# Designing a minibinder for a DUF2190 family protein

The target is a DUF2190 family protein.

Target sequence: MNNYSQLGETVTLTAPYAVSSGEGALVGSLFGVATGNVASGAEGEFLTCGVVVLKKTSAQAWTQGAKVYWDNAARECTTTASTNALIGCALSAAANPSATGAVRLNGAVA

Starting binder: SLEEELEKYLEKVFKGVDPEIVEDMTSTIKKLIRKKGELSKDEREFYKKQFAKIKGLPDVDKDFEEMIDLIEKMINS

Modelled complex:
């Protein structure tokens, strides 16, 4: 294990469910995107700040710069705040409908 | 310079977006570029995939694609 390959934007987290590379998980109040495949209950590397493409609520248009939240029940991004954790903002617009959107992860607790 | 070129794209691509939000996005992008020599092979491959996905999004125009290409060039230079 090489600690010097970690840049402070990636953290080691215990996956709350099996995730594939590029999929998001909310662990407590910290949101991260797996950089590799991680089995449920295993430790893996998660990106907490950066630019990623994530699954989104399909019938929801995004405008560039819109706040993006994580719908933890659906395991996808949404622009609906409700009780969802804020995870960043839309890097680009996204159509209604569309399956994925580009997100700039804020790296902070909501 | 590549930095000056990047600033031109950031201004063009994010025109009309709330300046505070643009600053946050820009800061994130520049941080990634600044850490280019410290990215592991796996991290480089992860970002290569993410940038390819971004360029494939239907709402991303040519200027946005060119900005992503420049960011990749700066990370891999």
């Amino acid at each position: 294990m090489n600690n010097y390959s970690q840049l402070g934007e990636t953290v080691t987290l215990t996956a709350p469910y099996a995730v594939s590379s590029g999929e998001g998980a909310l662990v407590g109040s910290l949101f991260g995107v797996a950089t590799g495949n991680v089995a449920s209950g295993a430790e893996g590397e998660f990106l907490t700040c950066g630019v990623v493409v994530l699954k989104k609520t399909s019938a929801q248009a995004w405008t560039q710069g819109a706040k993006v939240y994580w719908d933890n029940a659906a395991r996808e991004c949404t622009t609906t705040a409700s009780t969802n954790a804020l995870i960043g903002c839309a890097l680009s617009a996204a159509a209604n409908p569309s399956a994925t959107g580009a997100v700039r992860l804020n790296g902070a607790v909501a | 310079s590549l930095e000056e070129e990047l600033e031109k794209y950031l201004e063009k691509v994010f025109k009309g977006v709330d300046p505070e939000i643009v600053e946050d996005m820009t800061s994130t992008i520049k941080k990634l570029i600044r850490k280019k020599g410290e990215l592991s092979k796996d991290e480089r491959e992860f970002y290569k995939k993410q940038f390819a996905k971004i360029k494939g999004l239907p709402d991303v125009d040519k200027d946005f694609e060119e900005m992503i290409d420049l960011i990749e060039k700066m990370i891999n230079s």

Every structure and every effect on binding described here is computed rather than measured.

## Helices 2 and 3 against the target

Problem: In the starting binder, our first reference, Gln50 of helix 3 rests on target Val52 and hydrogen-bonds to the backbone of target Val53. What follows from changing glutamine 50 to leucine?

Solution: Binding is predicted to weaken greatly, and no reliable complex emerges. Leucine is similar in size, but its side chain cannot hydrogen-bond, so losing the backbone link is a plausible cause.

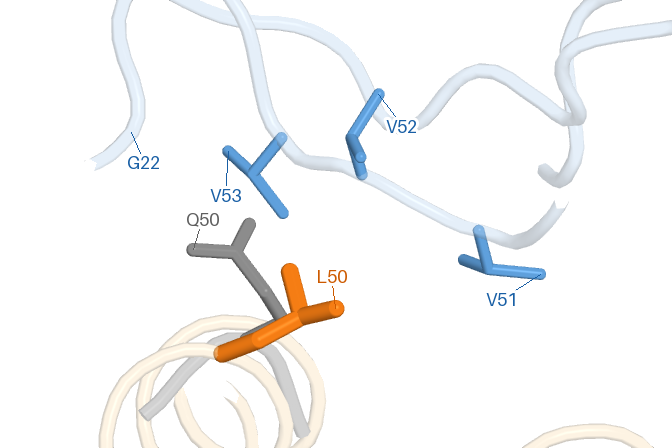
Glutamine 50 to leucine, with the old side chain gray, the new one orange, and target Gly22, Val51, Val52 and Val53 blue. The close-ups each come from a single predicted structure, whose polar contacts are dashed; the text follows the consensus of the predictions, so the two can differ.

Problem: One turn along, binder Ile54 touches target Val53. How does changing isoleucine 54 to histidine fare?

Solution: The variant is far inferior by the score. His54 reaches target Val51, Val52 and Val53, but binder Lys31 and Lys35 stop packing against target Glu9. A polar ring probably suits this valine patch poorly, however much of it the ring touches.

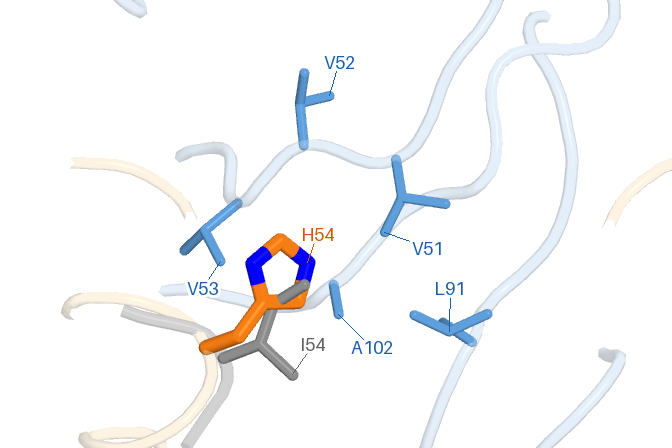
Isoleucine 54 to histidine, near target Val51, Val52 and Val53.

Problem: Binder Lys31 in helix 2 forms a salt bridge with target Glu9, while Glu43 in helix 3 grazes target Thr10. What if we change lysine 31 to arginine and glutamate 43 to glutamine?

Solution: The pair is expected to hurt badly. Arg31 keeps the bridge and hydrogen-bonds to the backbone of target Leu7, while Gln43 stays peripheral. However, helix 2 loses packing against target Gly50, Gly65 and Cys89, which may outweigh the gain. Neither substitution can be blamed alone.

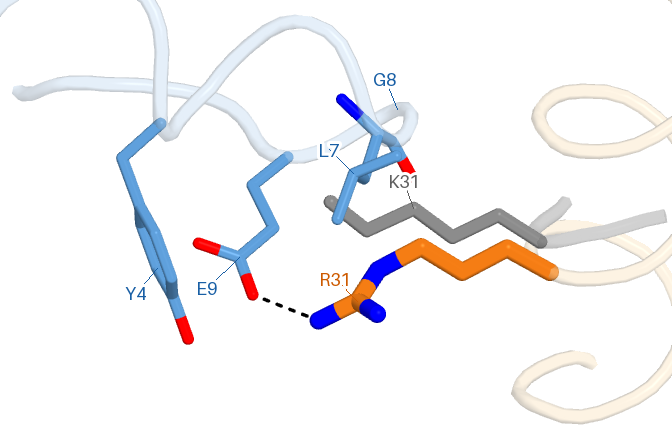
Lysine 31 to arginine near target Leu7 and Glu9, with the old binder laid onto the new pose.

## Around target Leu91

Problem: Binder Phe64 in helix 4 lies against target Leu91 and Ser92. What is the effect of changing phenylalanine 64 to alanine?

Solution: This is predicted to be strongly deleterious, leaving the binder without a dependable placement. A methyl group presumably cannot cover the leucine as the ring does.

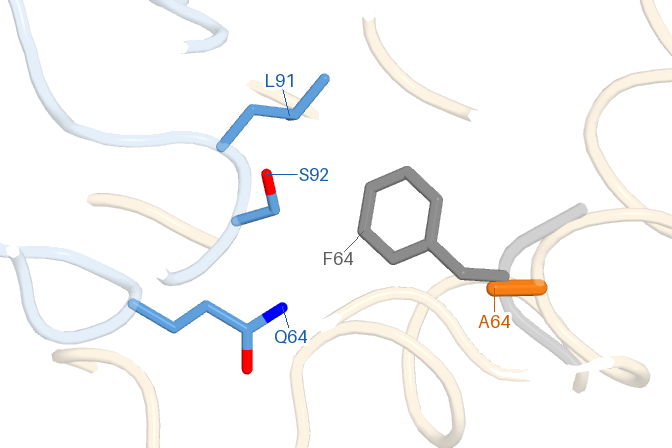
Phenylalanine 64 to alanine, laid onto the reference pose beside target Leu91 and Ser92.

Problem: From helix 1, binder Phe14 meets target Gln64 and Leu91. How does changing phenylalanine 14 to valine compare?

Solution: By the score it is far inferior, and its binding mode is uncertain. Valine is still hydrophobic, but likely too short to span those target residues.

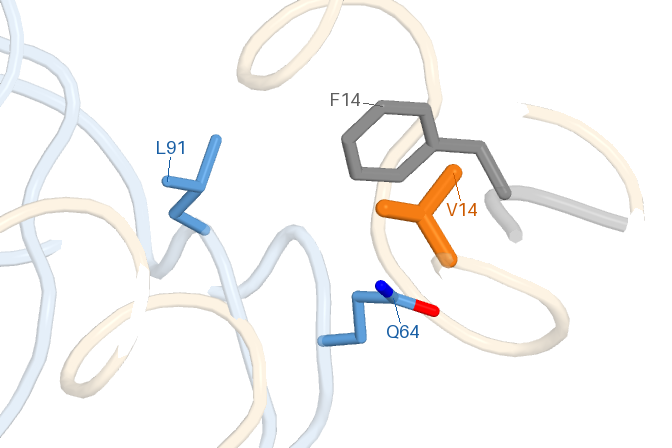
Phenylalanine 14 to valine, laid onto the reference pose beside target Gln64 and Leu91.

Problem: Binder Met25 in helix 2 nestles against target Cys89, Leu91 and Arg104. What comes of changing methionine 25 to glutamine?

Solution: Much weaker binding is predicted, with no convincing docked arrangement. Glutamine has comparable length, so the trouble may be the cost of stripping water from its amide at a largely nonpolar site.

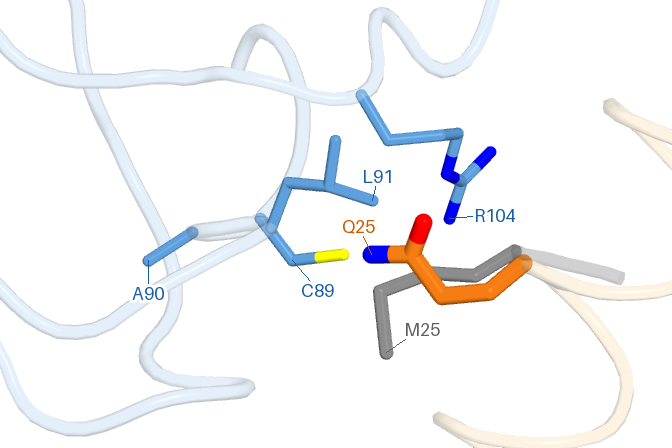
Methionine 25 to glutamine, laid onto the reference pose near target Cys89, Leu91 and Arg104.

## Along target Leu47 to Val53

Problem: Binder Glu38 in helix 2 brushes target Leu7, and binder Tyr47 in helix 3 leans on target Leu47. What happens on changing glutamate 38 to aspartate and tyrosine 47 to phenylalanine?

Solution: Together they are expected to hurt severely, and the complex cannot be modelled with confidence. Aspartate favors helices less than glutamate, and phenylalanine lacks the hydroxyl, but this step cannot separate those effects.

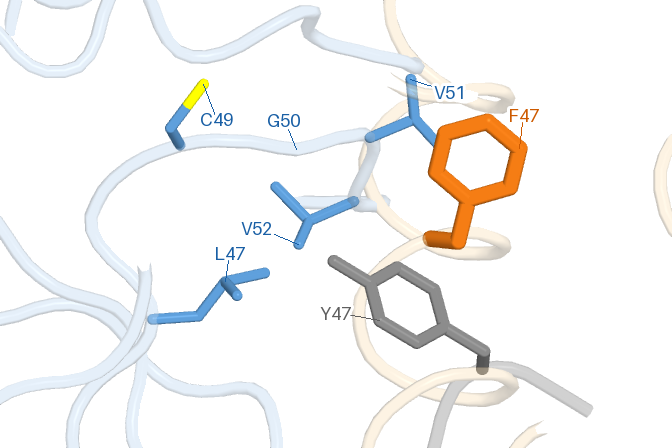
Tyrosine 47 to phenylalanine, laid onto the reference pose near target Leu47 and Val51.

Problem: The reference is still the starting binder, with its Ile54 against target Val53. What does changing isoleucine 54 to methionine do?

Solution: It is predicted to strengthen binding, and this variant becomes the reference. Met54 contacts target Val51, Val52, Val53 and Leu91. Elsewhere, binder Asp24 gains packing against target Arg104, while binder Lys35 loses its packing against target Glu9. Histidine reaches the same valines with the opposite outcome, which suggests that this site rewards reach combined with a flexible, nonpolar chain.

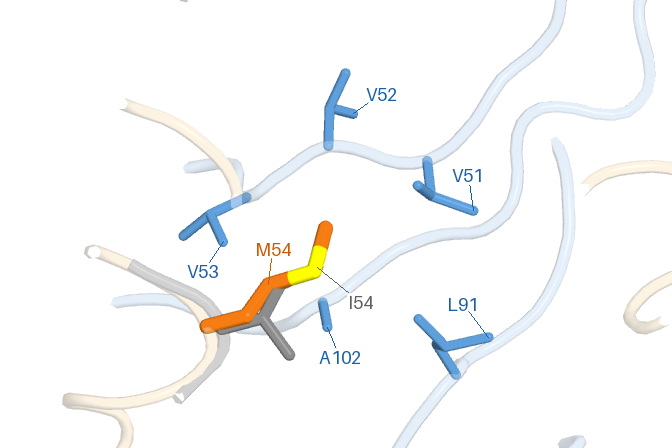
Isoleucine 54 to methionine, among target Val51, Val52, Val53 and Leu91.

## Near target Gln64, Arg104 and Glu9

Problem: Binder Val17, in a loop, touches target Gln64, and binder Lys53 in helix 3 lies against target Val53. With Met54 in place, what if we change valine 17 to isoleucine and lysine 53 to histidine?

Solution: The result is far inferior by the score. Both new residues keep their partners, yet binder Phe14, Ile21 and Met25 lose contact with target Gln64, Gly65 and Cys89, respectively. Altered bulk at either position may shift the binder off these neighbors.

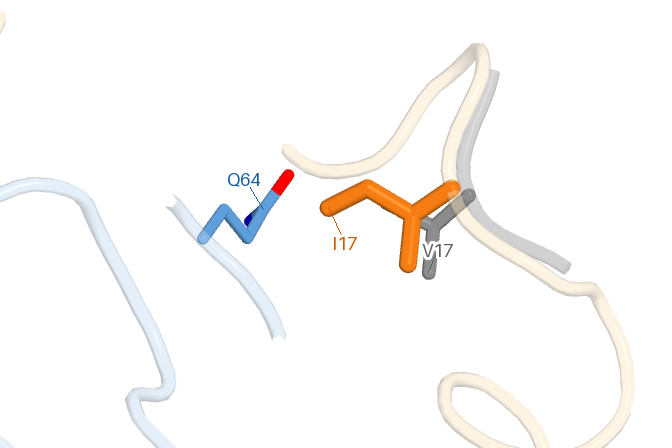
Valine 17 to isoleucine beside target Gln64, with the old binder laid onto the new pose.

Problem: Binder Asp24 in helix 2 sits against target Arg104. How does changing aspartate 24 to tyrosine turn out?

Solution: The substitution is predicted to weaken binding sharply. Tyr24 still lies against the arginine, and its backbone hydrogen-bonds to it. The likely loss is the negative charge, which complements arginine and forms a salt bridge with it in the starting design.

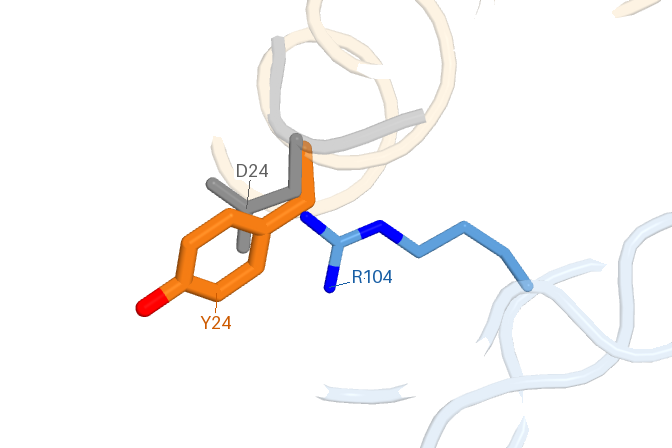
Aspartate 24 to tyrosine, beside target Arg104.

Problem: Binder Lys35 in helix 2 makes a salt bridge with target Glu9. What results from changing lysine 35 to arginine?

Solution: The change is predicted to be about neutral and is not kept. Arg35 makes the same bridge, so either positive side chain appears to serve in this setting.

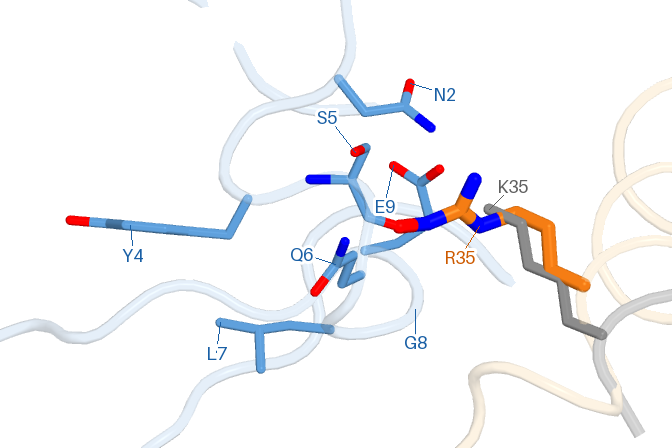
Lysine 35 to arginine, near target Gln6, Leu7 and Glu9.

Problem: Binder Phe14 covers target Gln64 and Leu91, while binder Tyr47 now only skims target Leu47 and Cys49 through Val51. What about changing phenylalanine 14 to threonine and tyrosine 47 to isoleucine?

Solution: A strongly deleterious effect is predicted, with no trustworthy pose. The earlier valine result suggests that losing the Phe14 ring could be enough, though Ile47 may contribute.

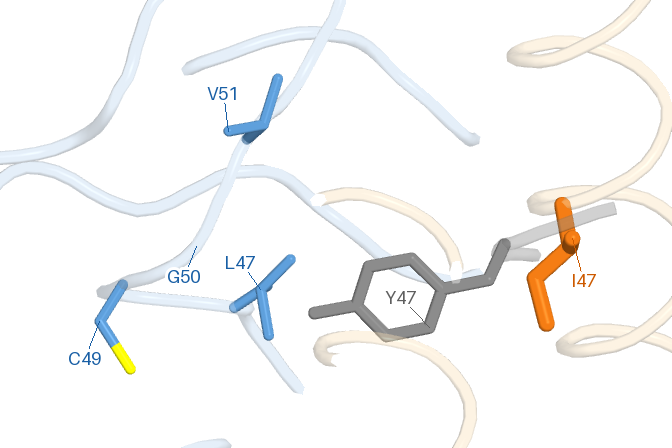
Tyrosine 47 to isoleucine, near target Leu47, Cys49, Gly50 and Val51.

Problem: Binder Lys35 pairs with target Glu9, and binder Asp42 in helix 3 has no lasting target contact. What happens if we change lysine 35 to arginine and aspartate 42 to arginine?

Solution: This variant is superior by the score, and both arginines join Met54 in the reference. Arg35 trades the salt bridge for packing against target Leu7 and Glu9 and a hydrogen bond to the Leu7 backbone. Arg42 reaches target Thr35, probably thanks to its length. Since Arg35 alone is about neutral, the gain seems to need Arg42, whether by itself or in cooperation with Arg35.

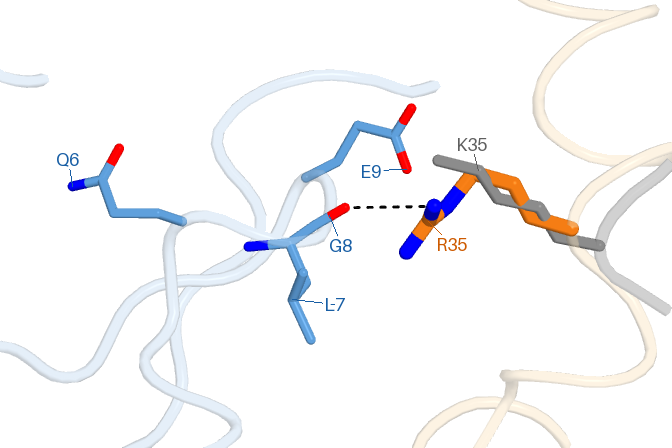
Lysine 35 to arginine, alongside target Gln6, Leu7, Gly8 and Glu9.

Problem: Binder Thr28 in helix 2 fits against target Gly50 and hydrogen-bonds to target Arg104, while binder Arg35 engages target Leu7 and Glu9. How does changing threonine 28 to glutamine and arginine 35 to tyrosine fare?

Solution: It is expected to hurt considerably. Gln28 still touches target Arg104 but loses the hydrogen bond and the Gly50 contact. Tyr35 rests on target Gln6 and Leu7 without the backbone bond, and binder Asp24 stops packing against target Arg104. The lost hydrogen bonds may explain the result, though each substitution's share is unknown.

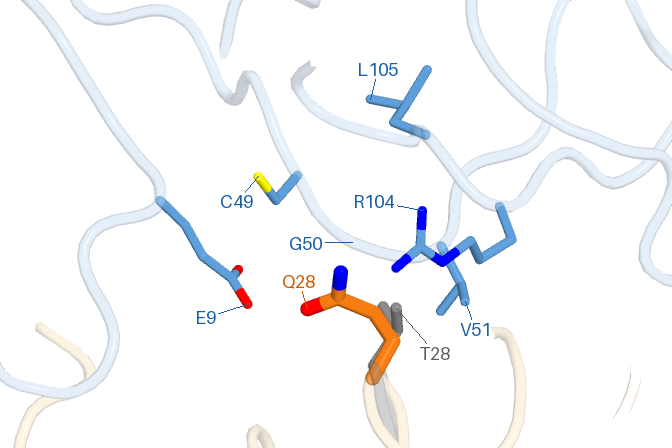
Threonine 28 to glutamine, near target Gly50 and Arg104.

## Helix 3 and its surroundings

Problem: Binder Ser40, in the loop before helix 3, makes no persistent contact with the target. What does changing serine 40 to histidine do?

Solution: Predicted binding weakens greatly, and the binder's placement becomes uncertain. The contacts do not explain this; perhaps the turn between the helices needs a small residue.

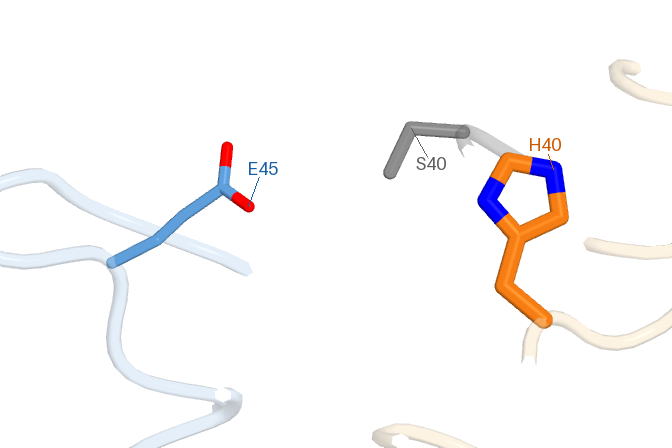
Serine 40 to histidine, laid onto the reference pose near target Glu45.

Problem: Binder Gln50 still touches target Val52 and bonds to the backbone of target Val53. What follows from changing glutamine 50 to histidine?

Solution: The variant is far inferior by the score and yields no reliable complex. Histidine can hydrogen-bond, yet it fares poorly just as leucine does, so glutamine's particular reach and amide geometry probably matter.

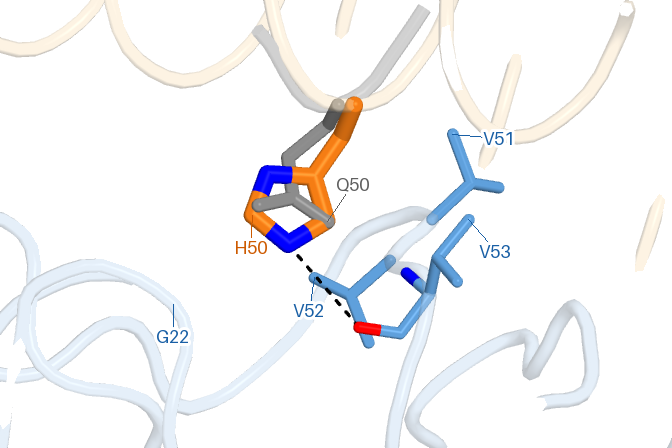
Glutamine 50 to histidine, near target Val51, Val52 and Val53.

Problem: Binder Asp24 contacts target Arg104, and binder Lys53 contacts target Val53. What if we change aspartate 24 to arginine and lysine 53 to methionine?

Solution: The combination is predicted to be highly deleterious, with no well-defined binding mode. Repulsion between Arg24 and target Arg104 would fit the charge preference inferred from Tyr24, but a role for Met53 cannot be excluded.

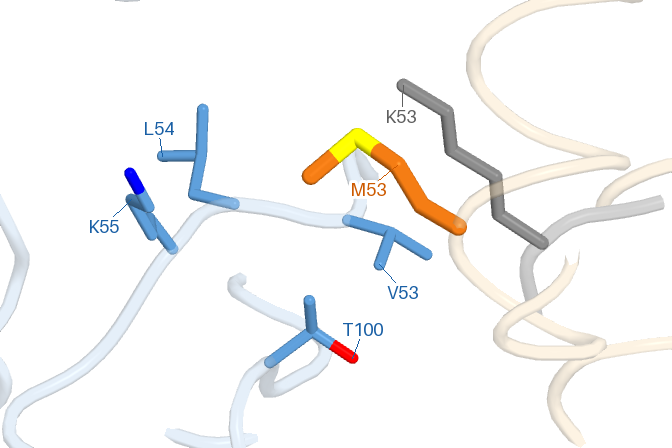
Lysine 53 to methionine, near target Val53, Lys55 and Thr100.

Problem: Binder Tyr47 now lies against target Leu47 and Val51. How does changing tyrosine 47 to phenylalanine fare by itself?

Solution: It is expected to make little difference, so the reference keeps tyrosine. Phe47 retains target Leu47 but not Val51, and binder Glu43 gains a hydrogen bond to target Thr10. The hydroxyl seems dispensable. That casts suspicion on Asp38 in the earlier pair, although the reference has since changed.

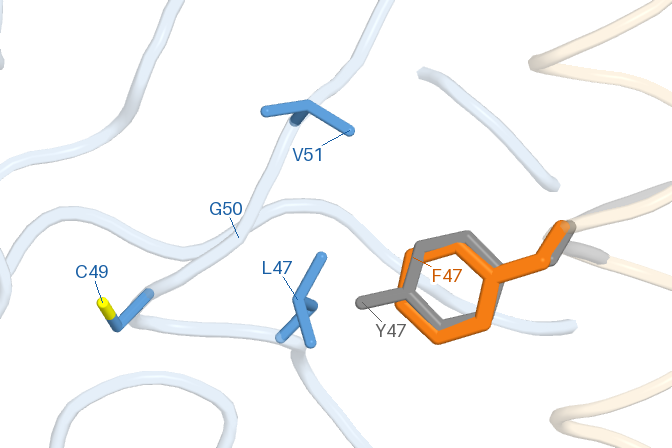
Tyrosine 47 to phenylalanine, near target Leu47, Cys49, Gly50 and Val51.

## The whole interface

The best design carries isoleucine 54 to methionine, lysine 35 to arginine and aspartate 42 to arginine. It is far superior to the start by the score, and its interface is predicted with confidence.

Final binder: SLEEELEKYLEKVFKGVDPEIVEDMTSTIKKLIRRKGELSKREREFYKKQFAKMKGLPDVDKDFEEMIDLIEKMINS

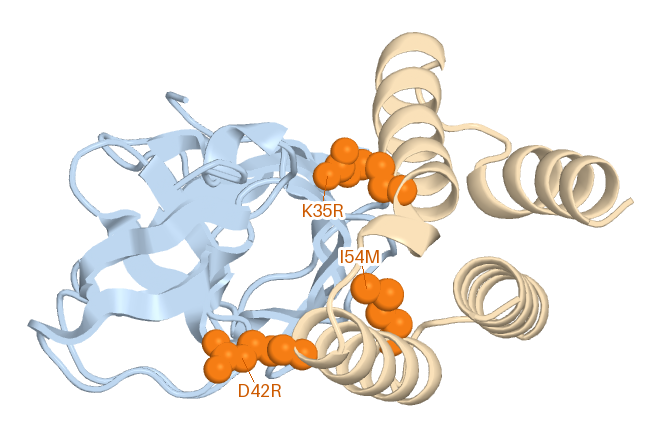
The final complex, with the target pale blue, the binder pale orange and the side chains that differ from the start as orange spheres.

The predictions favor large nonpolar side chains around target Leu91: rings at binder positions 14 and 64, and methionines at 25 and 54, the latter also covering target Val51 to Val53. At binder position 47, either tyrosine or phenylalanine serves in the final setting.

Around this core they favor specific polar partners. Binder Gln50 bonds to the backbone of target Val53, and acidic Asp24 faces target Arg104. Arginines at binder positions 35 and 42 together extend the interface to target Leu7 and Thr35. Binder Thr28, Lys31 and Lys53 also look worth keeping, though that evidence comes only from paired substitutions.

The predictions argue against shrinking the binder's rings at 14 and 64, putting polar groups at 25 or 54, removing the negative charge at 24, replacing Gln50 with leucine or histidine, and placing histidine in the loop at 40. They also suggest judging each new contact by its chemistry and by the packing it displaces elsewhere.